# Nanobody substitutions against a bacterial ABM domain-containing protein

The starting design is a nanobody that meets a bacterial ABM domain-containing protein with all three CDR loops.

Target: MYGLIGRMLSVDGQRDALLDLLLEGTGEMPGCVSYIVARDPKDPNGIWITEVWETQAHHMASLKLPAVQTTIAKARPIIAGFAERFETEPVLRS

Starting nanobody: DVQLQASGGGSVQAGGSLRLSCVASQNIFINANMGWYRQVPGSQRERVALIDVRRTSYAGSVEGRFTISRDNAKNSIYLQMNNLKPEDSAVYYCRAHSFAEYWGQGTQVTVSS

Predicted starting complex, target first:
């Protein structure tokens, strides 16, 4: 298992639009076990993204998917930046 | 693929200065979080300096001596290292992250007393 916990920053006033784009483009990704986007309650522009993948390679391959590439292209003008990033080894209930 | 190339390492006497450069390929996303890490053989890679859209931050051991900077037009970051000490000797790596994480090849810094 390969896990990611990251924080992305939106342009002012665009967080909910960015959340909608992320949810639209990540519905069907091979090897994705879990993909959760959340508002940062302490930062009006902050988004936390929690991901679980079967392997790191599945995560890297997801960035080449047409739906994901379309989402990134639409999101790019409203992403202000990338902040924290943590790699994890998820342990799932069997 | 995104590639990062670090350069500017070398040998210098204690008290000297060096400037490291890291050039990213044209595939890197604008506003990526970027930084410098260093590693001595047998130790874990340690964070030295970070730069993102809001701020810079430094390891306590280098604060006041090292300065990270960014030139988005050249897809580059730099590390100005002043008042170098023997304990700063390491391989220095640059790192970038956006939707993915990328590491450069290291550049050796050697500080002799």
């Amino acid at each position: 298992m390969y896990g990611l916990i990251g924080r992305m920053l939106s342009v002012d006033g665009q967080r909910d639009a960015l959340l909608d784009l992320l949810l639209e483009g990540t519905g069907e990704m091979p090897g994705c076990v879990s993909y959760i986007v959340a508002r940062d309650p302490k930062d009006p522009n902050g988004i936390w993204i929690t991901e679980v993948w079967e392997t790191q390679a599945h995560h890297m391959a997801s960035l080449k998917l047409p739906a994901v590439q379309t989402t990134i292209a639409k999101a790019r003008p409203i992403i202000a930046g990338f902040a924290e990033r943590f790699e994890t080894e998820p342990v799932l209930r069997s | 693929d995104v590639q990062l190339q670090a350069s500017g390492g070398g040998s210098v006497q204690a008290g000297g200065s060096l400037r490291l450069s890291c050039v990213a390929s044209q595939n890197i996303f604008i506003n990526a979080n970027m930084g410098w890490y260093r590693q001595v053989p047998g130790s874990q890679r340690e964070r030295v300096a970070l730069i993102d859209v809001r701020r810079t931050s430094y390891a306590g051991s280098v604060e006041g001596r090292f300065t990270i900077s960014r030139d988005n037009a050249k897809n580059s970051i730099y590390l100005q290292m002043n008042n170098l000490k023997p304990e700063d000797s390491a391989v220095y790596y640059c790192r970038a992250h956006s939707f993915a994480e990328y590491w450069g090849q290291g550049t050796q810094v050697t500080v002799s007393s």

Numbering is sequential along each chain, with no antibody scheme. The binder's CDR1 and CDR2 lie along target Ala80 to Phe82, and its Arg54 forms a salt bridge with target Asp43. In CDR3, Phe99 nestles among target Met8, Ile72, Ile79 and Phe82, while Glu101 pairs with target Arg85.

All structures and changes in binding described here are computed, not measured. Each variant is compared with its parent, the best design up to that point.

## Asparagine 33 to tyrosine, glutamate 101 to isoleucine

This variant is predicted to bind worse, and the parent stays. In CDR1, Tyr33 adds target Ala83 to its contact with Phe82. Ile101 escapes the like charge of target Glu87 but gives up the salt bridge to Arg85, a possible cost that new CDR3 backbone hydrogen bonds to Arg85 may not repay.

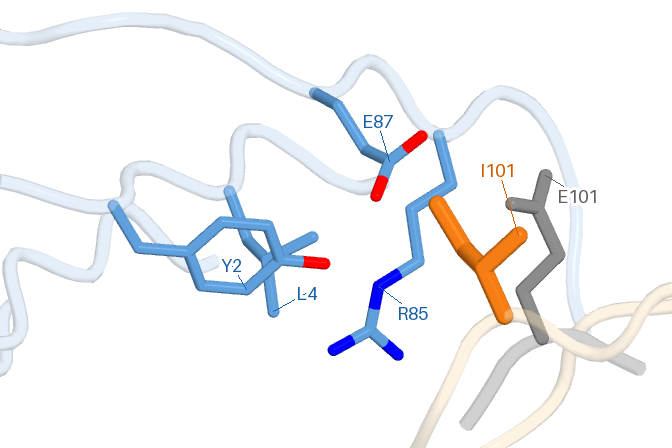
Glutamate 101 to isoleucine near target Arg85 and Glu87, with the old side chain gray, the new one orange and target residues blue. Only one of the repeated predictions is pictured each time, with dashes for its possible hydrogen bonds; the discussion ignores those that don't recur across predictions.

## Phenylalanine 99 to tryptophan, glutamate 101 to proline

Predicted affinity increases, and both substitutions carry forward. Trp99 keeps phenylalanine's contacts, extends to target Leu22 and Leu63, and adds a backbone hydrogen bond to His59. Pro101 loses the salt bridge to target Arg85 but rests on Glu87 without repulsion. A fuller hydrophobic pocket and a stiffer loop could both contribute.

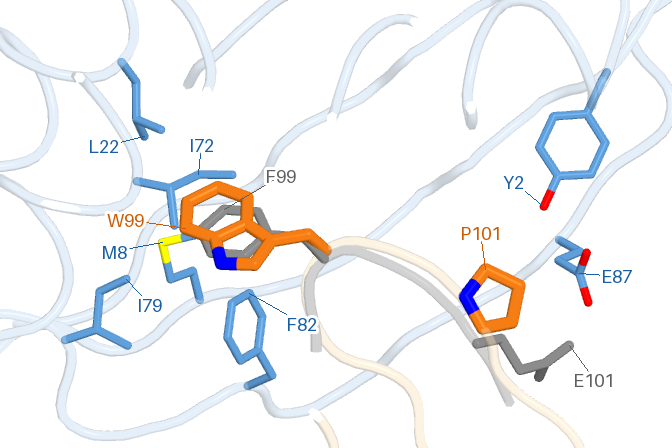
Phenylalanine 99 to tryptophan and glutamate 101 to proline, with target Met8, Leu22, Ile72, Phe82 and Glu87.

## Asparagine 31 to glycine, serine 57 to lysine, tryptophan 99 to phenylalanine, proline 101 to threonine

The modelled interaction gets weaker, so the parent is kept. Gly31 retains a backbone hydrogen bond with target Phe82 but leaves Ala80, and Phe99 falls short of target Leu22 and Leu63. Thr101 hydrogen-bonds to target Arg85, while position 57 makes no lasting contact either way. Lost packing is a plausible cause.

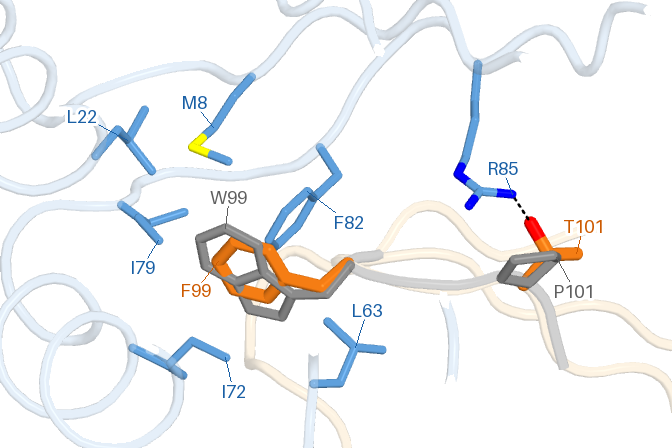
Tryptophan 99 to phenylalanine and proline 101 to threonine, with target Leu22, Leu63, Phe82 and Arg85.

## Asparagine 33 to aspartate, aspartate 52 to serine

A much weaker binder is expected, and neither substitution is adopted. In the parent, Asn33 hydrogen-bonds to the backbone of target Ala83 and touches Arg85. Aspartate, which lacks the amide donor, only grazes the target. In CDR2, Ser52 loses contact with target Ala83, so both changes may loosen the hold on this loop.

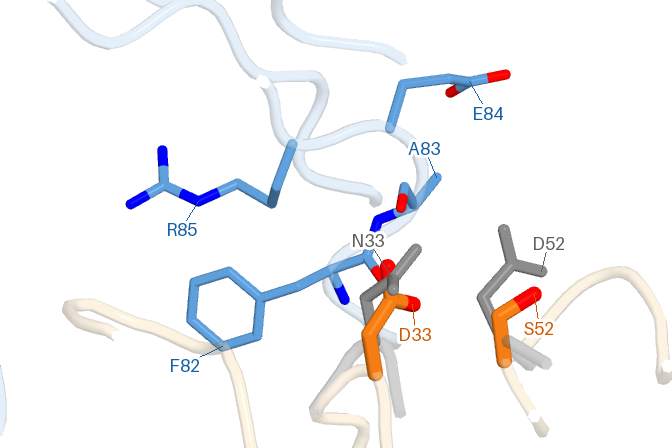
Asparagine 33 to aspartate and aspartate 52 to serine, beside target Phe82 to Arg85.

## Asparagine 31 to isoleucine

This substitution is computed to be favorable and joins the parent. Asn31 packs only against target Ala80, whereas isoleucine covers Arg76, Ile79, Ala80, Gly81 and Phe82 and preserves the backbone hydrogen bond with Phe82. Its branched hydrocarbon side chain appears to fit this largely nonpolar patch well.

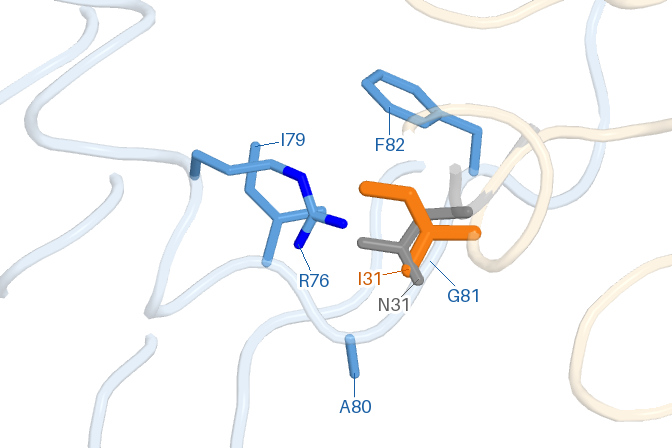
Asparagine 31 to isoleucine, with target Arg76 and Ile79 to Phe82.

## Alanine 100 to threonine, tyrosine 102 to isoleucine

Predicted affinity decreases sharply, and the parent stands. Both original CDR3 residues lean on Met60 in a target helix. The variant cannot be placed reliably on the target, so contacts offer no explanation, although two β-branched residues might distort the loop.

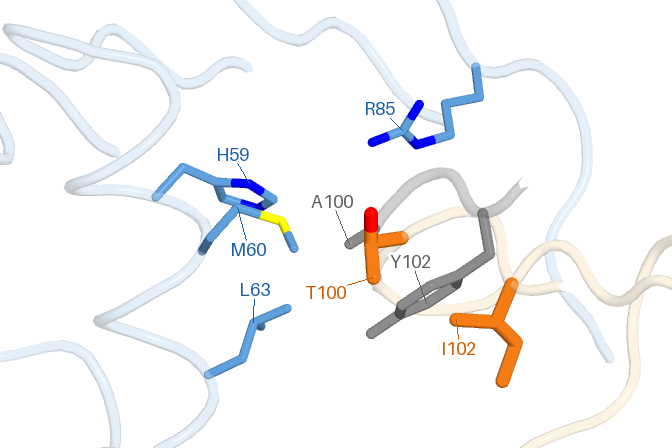
Alanine 100 to threonine and tyrosine 102 to isoleucine, near target His59, Met60 and Leu63.

## Serine 98 to phenylalanine

The variant is expected to be a weaker binder and is set aside. Either CDR3 residue touches target Phe82 and makes a backbone hydrogen bond to Arg85. The ring finds no new partner, and the contacts do not explain the decline.

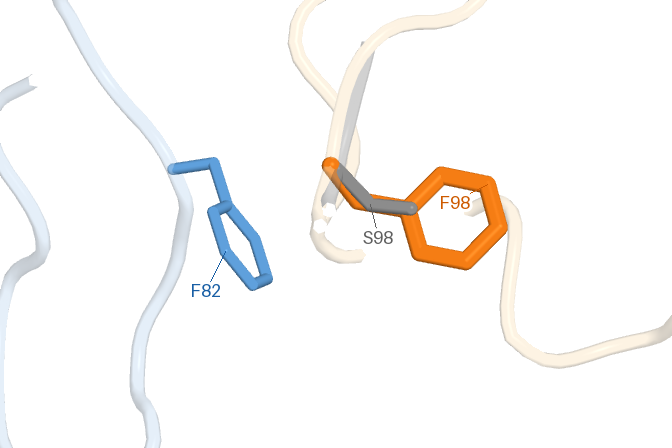
Serine 98 to phenylalanine beside target Phe82.

## Isoleucine 30 to proline, aspartate 52 to asparagine, histidine 97 to aspartate, serine 98 to phenylalanine

Together these are predicted to bind better, and all four carry forward. Like histidine, Asp97 contacts target Arg85, but it brings a complementary charge and also reaches Glu84. Binder Arg95 gains a hydrogen bond to the backbone of target Arg85, although Asn33 loses its bond to target Ala83.

Position 30 stays off the interface, Asn52 only brushes the target, and Phe98 keeps serine's contacts. Since Phe98 alone is computed to be unfavorable, the other substitutions either outweigh it or change its setting.

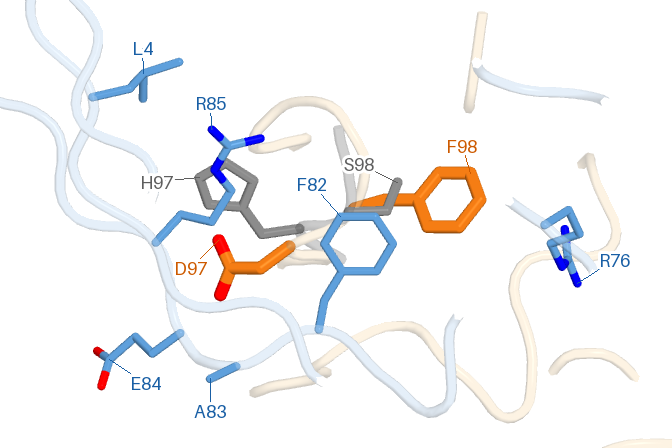
Histidine 97 to aspartate and serine 98 to phenylalanine, with target Phe82, Glu84 and Arg85.

## Phenylalanine 29 to glutamate, isoleucine 31 to methionine, arginine 95 to serine, phenylalanine 98 to leucine

The modelled interaction gets much weaker, leaving the parent in place. Glu29 gains a salt bridge to target Arg76, and Leu98 keeps phenylalanine's contacts. However, Met31 loses target Arg76, Ala80 and Gly81, while Ser95 loses both the hydrogen bond to target Arg85 and a salt bridge to Glu87. These losses probably outweigh the new ion pair.

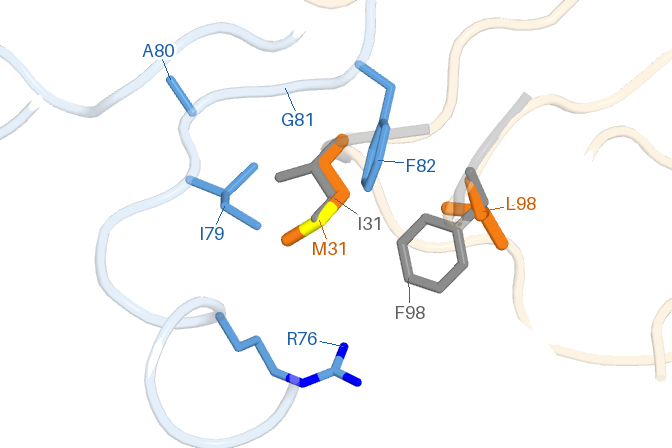
Isoleucine 31 to methionine and phenylalanine 98 to leucine, with target Arg76 and Ile79 to Phe82.

## Asparagine 33 to arginine, tryptophan 99 to phenylalanine

Predicted affinity is essentially unchanged, and the parent is retained. Phe99 holds target Ile72, Ile79 and Phe82 but loses Met8, Leu22, Leu63, Ala75 and a backbone hydrogen bond to Arg85. Arg33 leaves target Glu84 and hydrogen-bonds to the Ala83 backbone. Either the effects offset each other or tryptophan's extra reach matters little here.

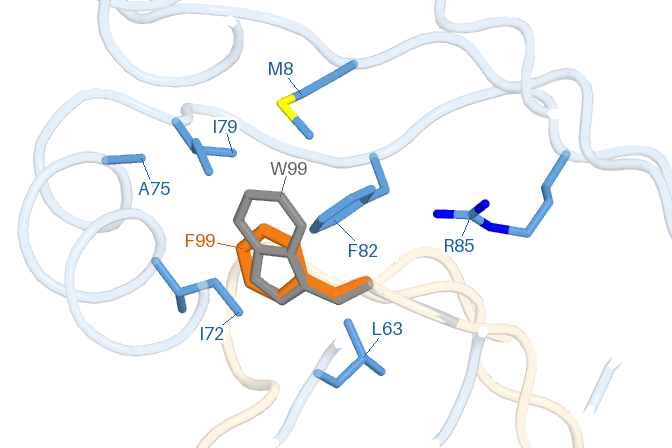
Tryptophan 99 to phenylalanine among target Met8, Leu63, Ile72, Ile79 and Phe82.

## Isoleucine 31 to leucine, asparagine 52 to tyrosine, aspartate 97 to threonine, alanine 100 to valine

This combination is computed to be strongly unfavorable and is dropped. Tyr52 settles against target Ala83 and Glu84, and Val100 adds target Leu63. Leu31, however, packs only against target Ala80 and Gly81. Thr97 loses target Glu84 and removes a negative charge, while binder Arg95 now lies near the like-charged target Arg85. Poorer shape and charge matching may both be responsible.

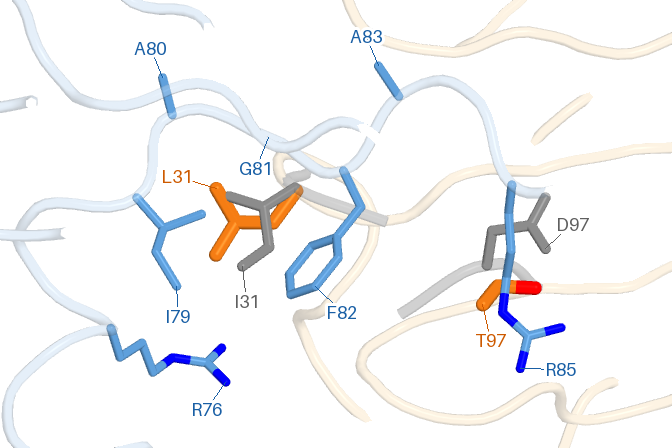
Isoleucine 31 to leucine and aspartate 97 to threonine, with target Ala80, Gly81, Phe82 and Arg85.

## Leucine 50 to methionine, asparagine 52 to valine

Binding is predicted to be worse, so the parent remains. Met50 loses leucine's faint contact with target Glu84, and Val52 skims only target Phe82. Nearby, binder Arg54 loses its contact with target Leu9 and its salt bridge to Asp43, suggesting an indirect cost through a shift in CDR2.

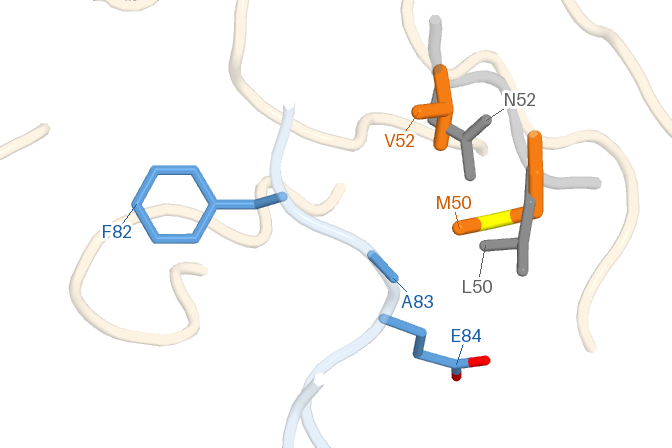
Asparagine 52 to valine and leucine 50 to methionine, near target Phe82, Ala83 and Glu84.

## Isoleucine 31 to phenylalanine, leucine 50 to tyrosine

Predicted affinity decreases, and the parent is unchanged. Phe31 keeps the backbone hydrogen bond but no longer packs against target Ala80 or Phe82. Tyr50 finds no stable partner. The flat ring at position 31 may follow the surface less closely than isoleucine does.

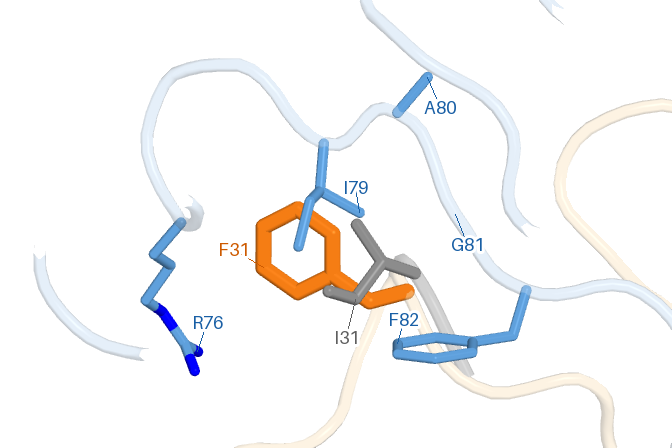
Isoleucine 31 to phenylalanine, with target Arg76 and Ile79 to Phe82.

## Asparagine 33 to tyrosine, arginine 54 to proline, arginine 95 to proline, aspartate 97 to asparagine

The variant is predicted to bind far worse and is discarded. With no dependable model of the complex, its contacts are unknown. It removes the arginines that pair with target Asp43 and Glu87, along with the negative charge beside target Arg85, and the prolines may also reshape the loops.

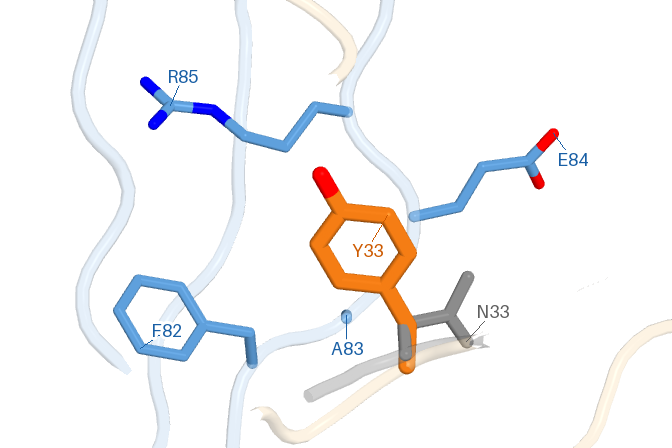
Asparagine 33 to tyrosine near target Phe82 to Arg85, with the variant laid onto the parent's pose.

## Phenylalanine 29 to glutamate

On its own, this substitution is computed to be unfavorable, and Phe29 stays. Both side chains make only glancing contact with target Arg76, and the salt bridge seen in the earlier combination does not form. The contacts leave the result unexplained, though phenylalanine may help support CDR1.

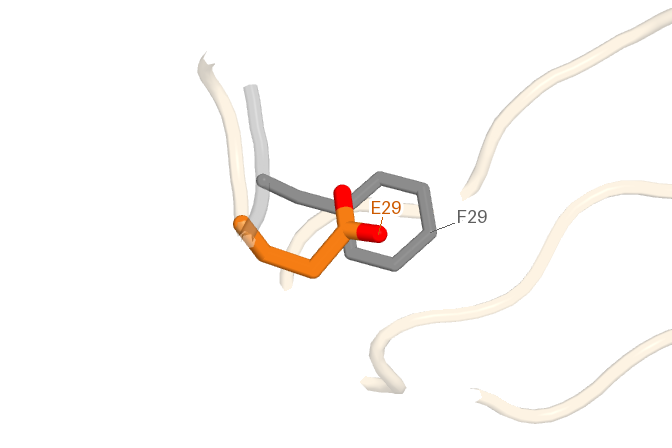
Phenylalanine 29 to glutamate, with no target residue close enough to be drawn.

## Aspartate 97 to serine

The modelled interaction gets far weaker, and Asp97 is kept. Serine hydrogen-bonds to the backbone of target Ala83 but leaves Glu84 and Arg85, and binder Arg95 loses its salt bridge to target Glu87. Aspartate may therefore organize this charged cluster, helping two arginines sit near each other.

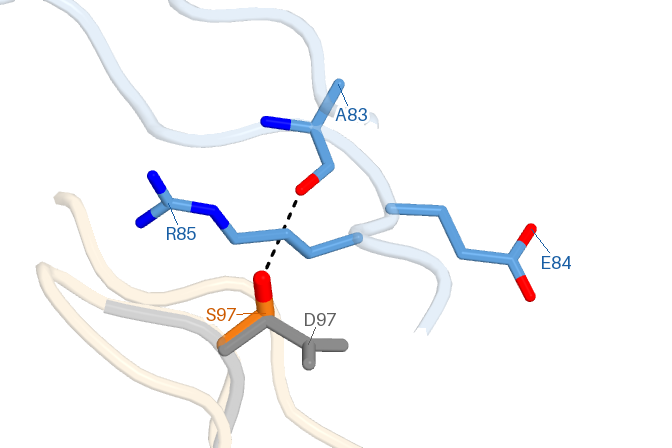
Aspartate 97 to serine beside target Ala83, Glu84 and Arg85.

## The final design

The best design carries Pro30, Ile31, Asn52, Asp97, Phe98, Trp99 and Pro101. It is predicted to bind far better than the starting nanobody, with a confidently modelled interface.

Final nanobody: DVQLQASGGGSVQAGGSLRLSCVASQNIFPIANMGWYRQVPGSQRERVALINVRRTSYAGSVEGRFTISRDNAKNSIYLQMNNLKPEDSAVYYCRADFWAPYWGQGTQVTVSS

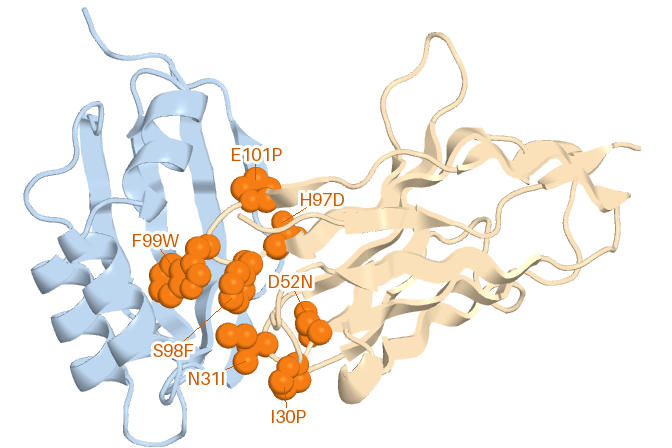
The whole final complex, with the target pale blue, the binder pale orange and side chains that differ from the start as orange spheres.

## What the predictions favor

The clearest preferences come from single substitutions. Binder position 31 favors isoleucine, spanning target Arg76 and Ile79 to Phe82. Leucine, methionine and phenylalanine cover less, though each appears only in combinations. Position 97 favors aspartate beside target Arg85, strongly so over serine.

The target's hydrophobic pocket around Ile72, Ile79 and Phe82 takes an aromatic residue at position 99. Tryptophan fills it most fully, but phenylalanine with Arg33 fares about as well. The favored design also keeps Arg54 and Arg95 opposite target Asp43 and Glu87, Pro101 against Glu87, and Ala100 and Tyr102 on Met60, although none is tested alone.

The predictions argue against glutamate at position 29 and, less directly, against removing the paired arginines, placing β-branched residues at 100 and 102, or replacing Leu50. Extra hydrophobic bulk is no general remedy, since its computed benefit seems to depend on fitting the target's surface.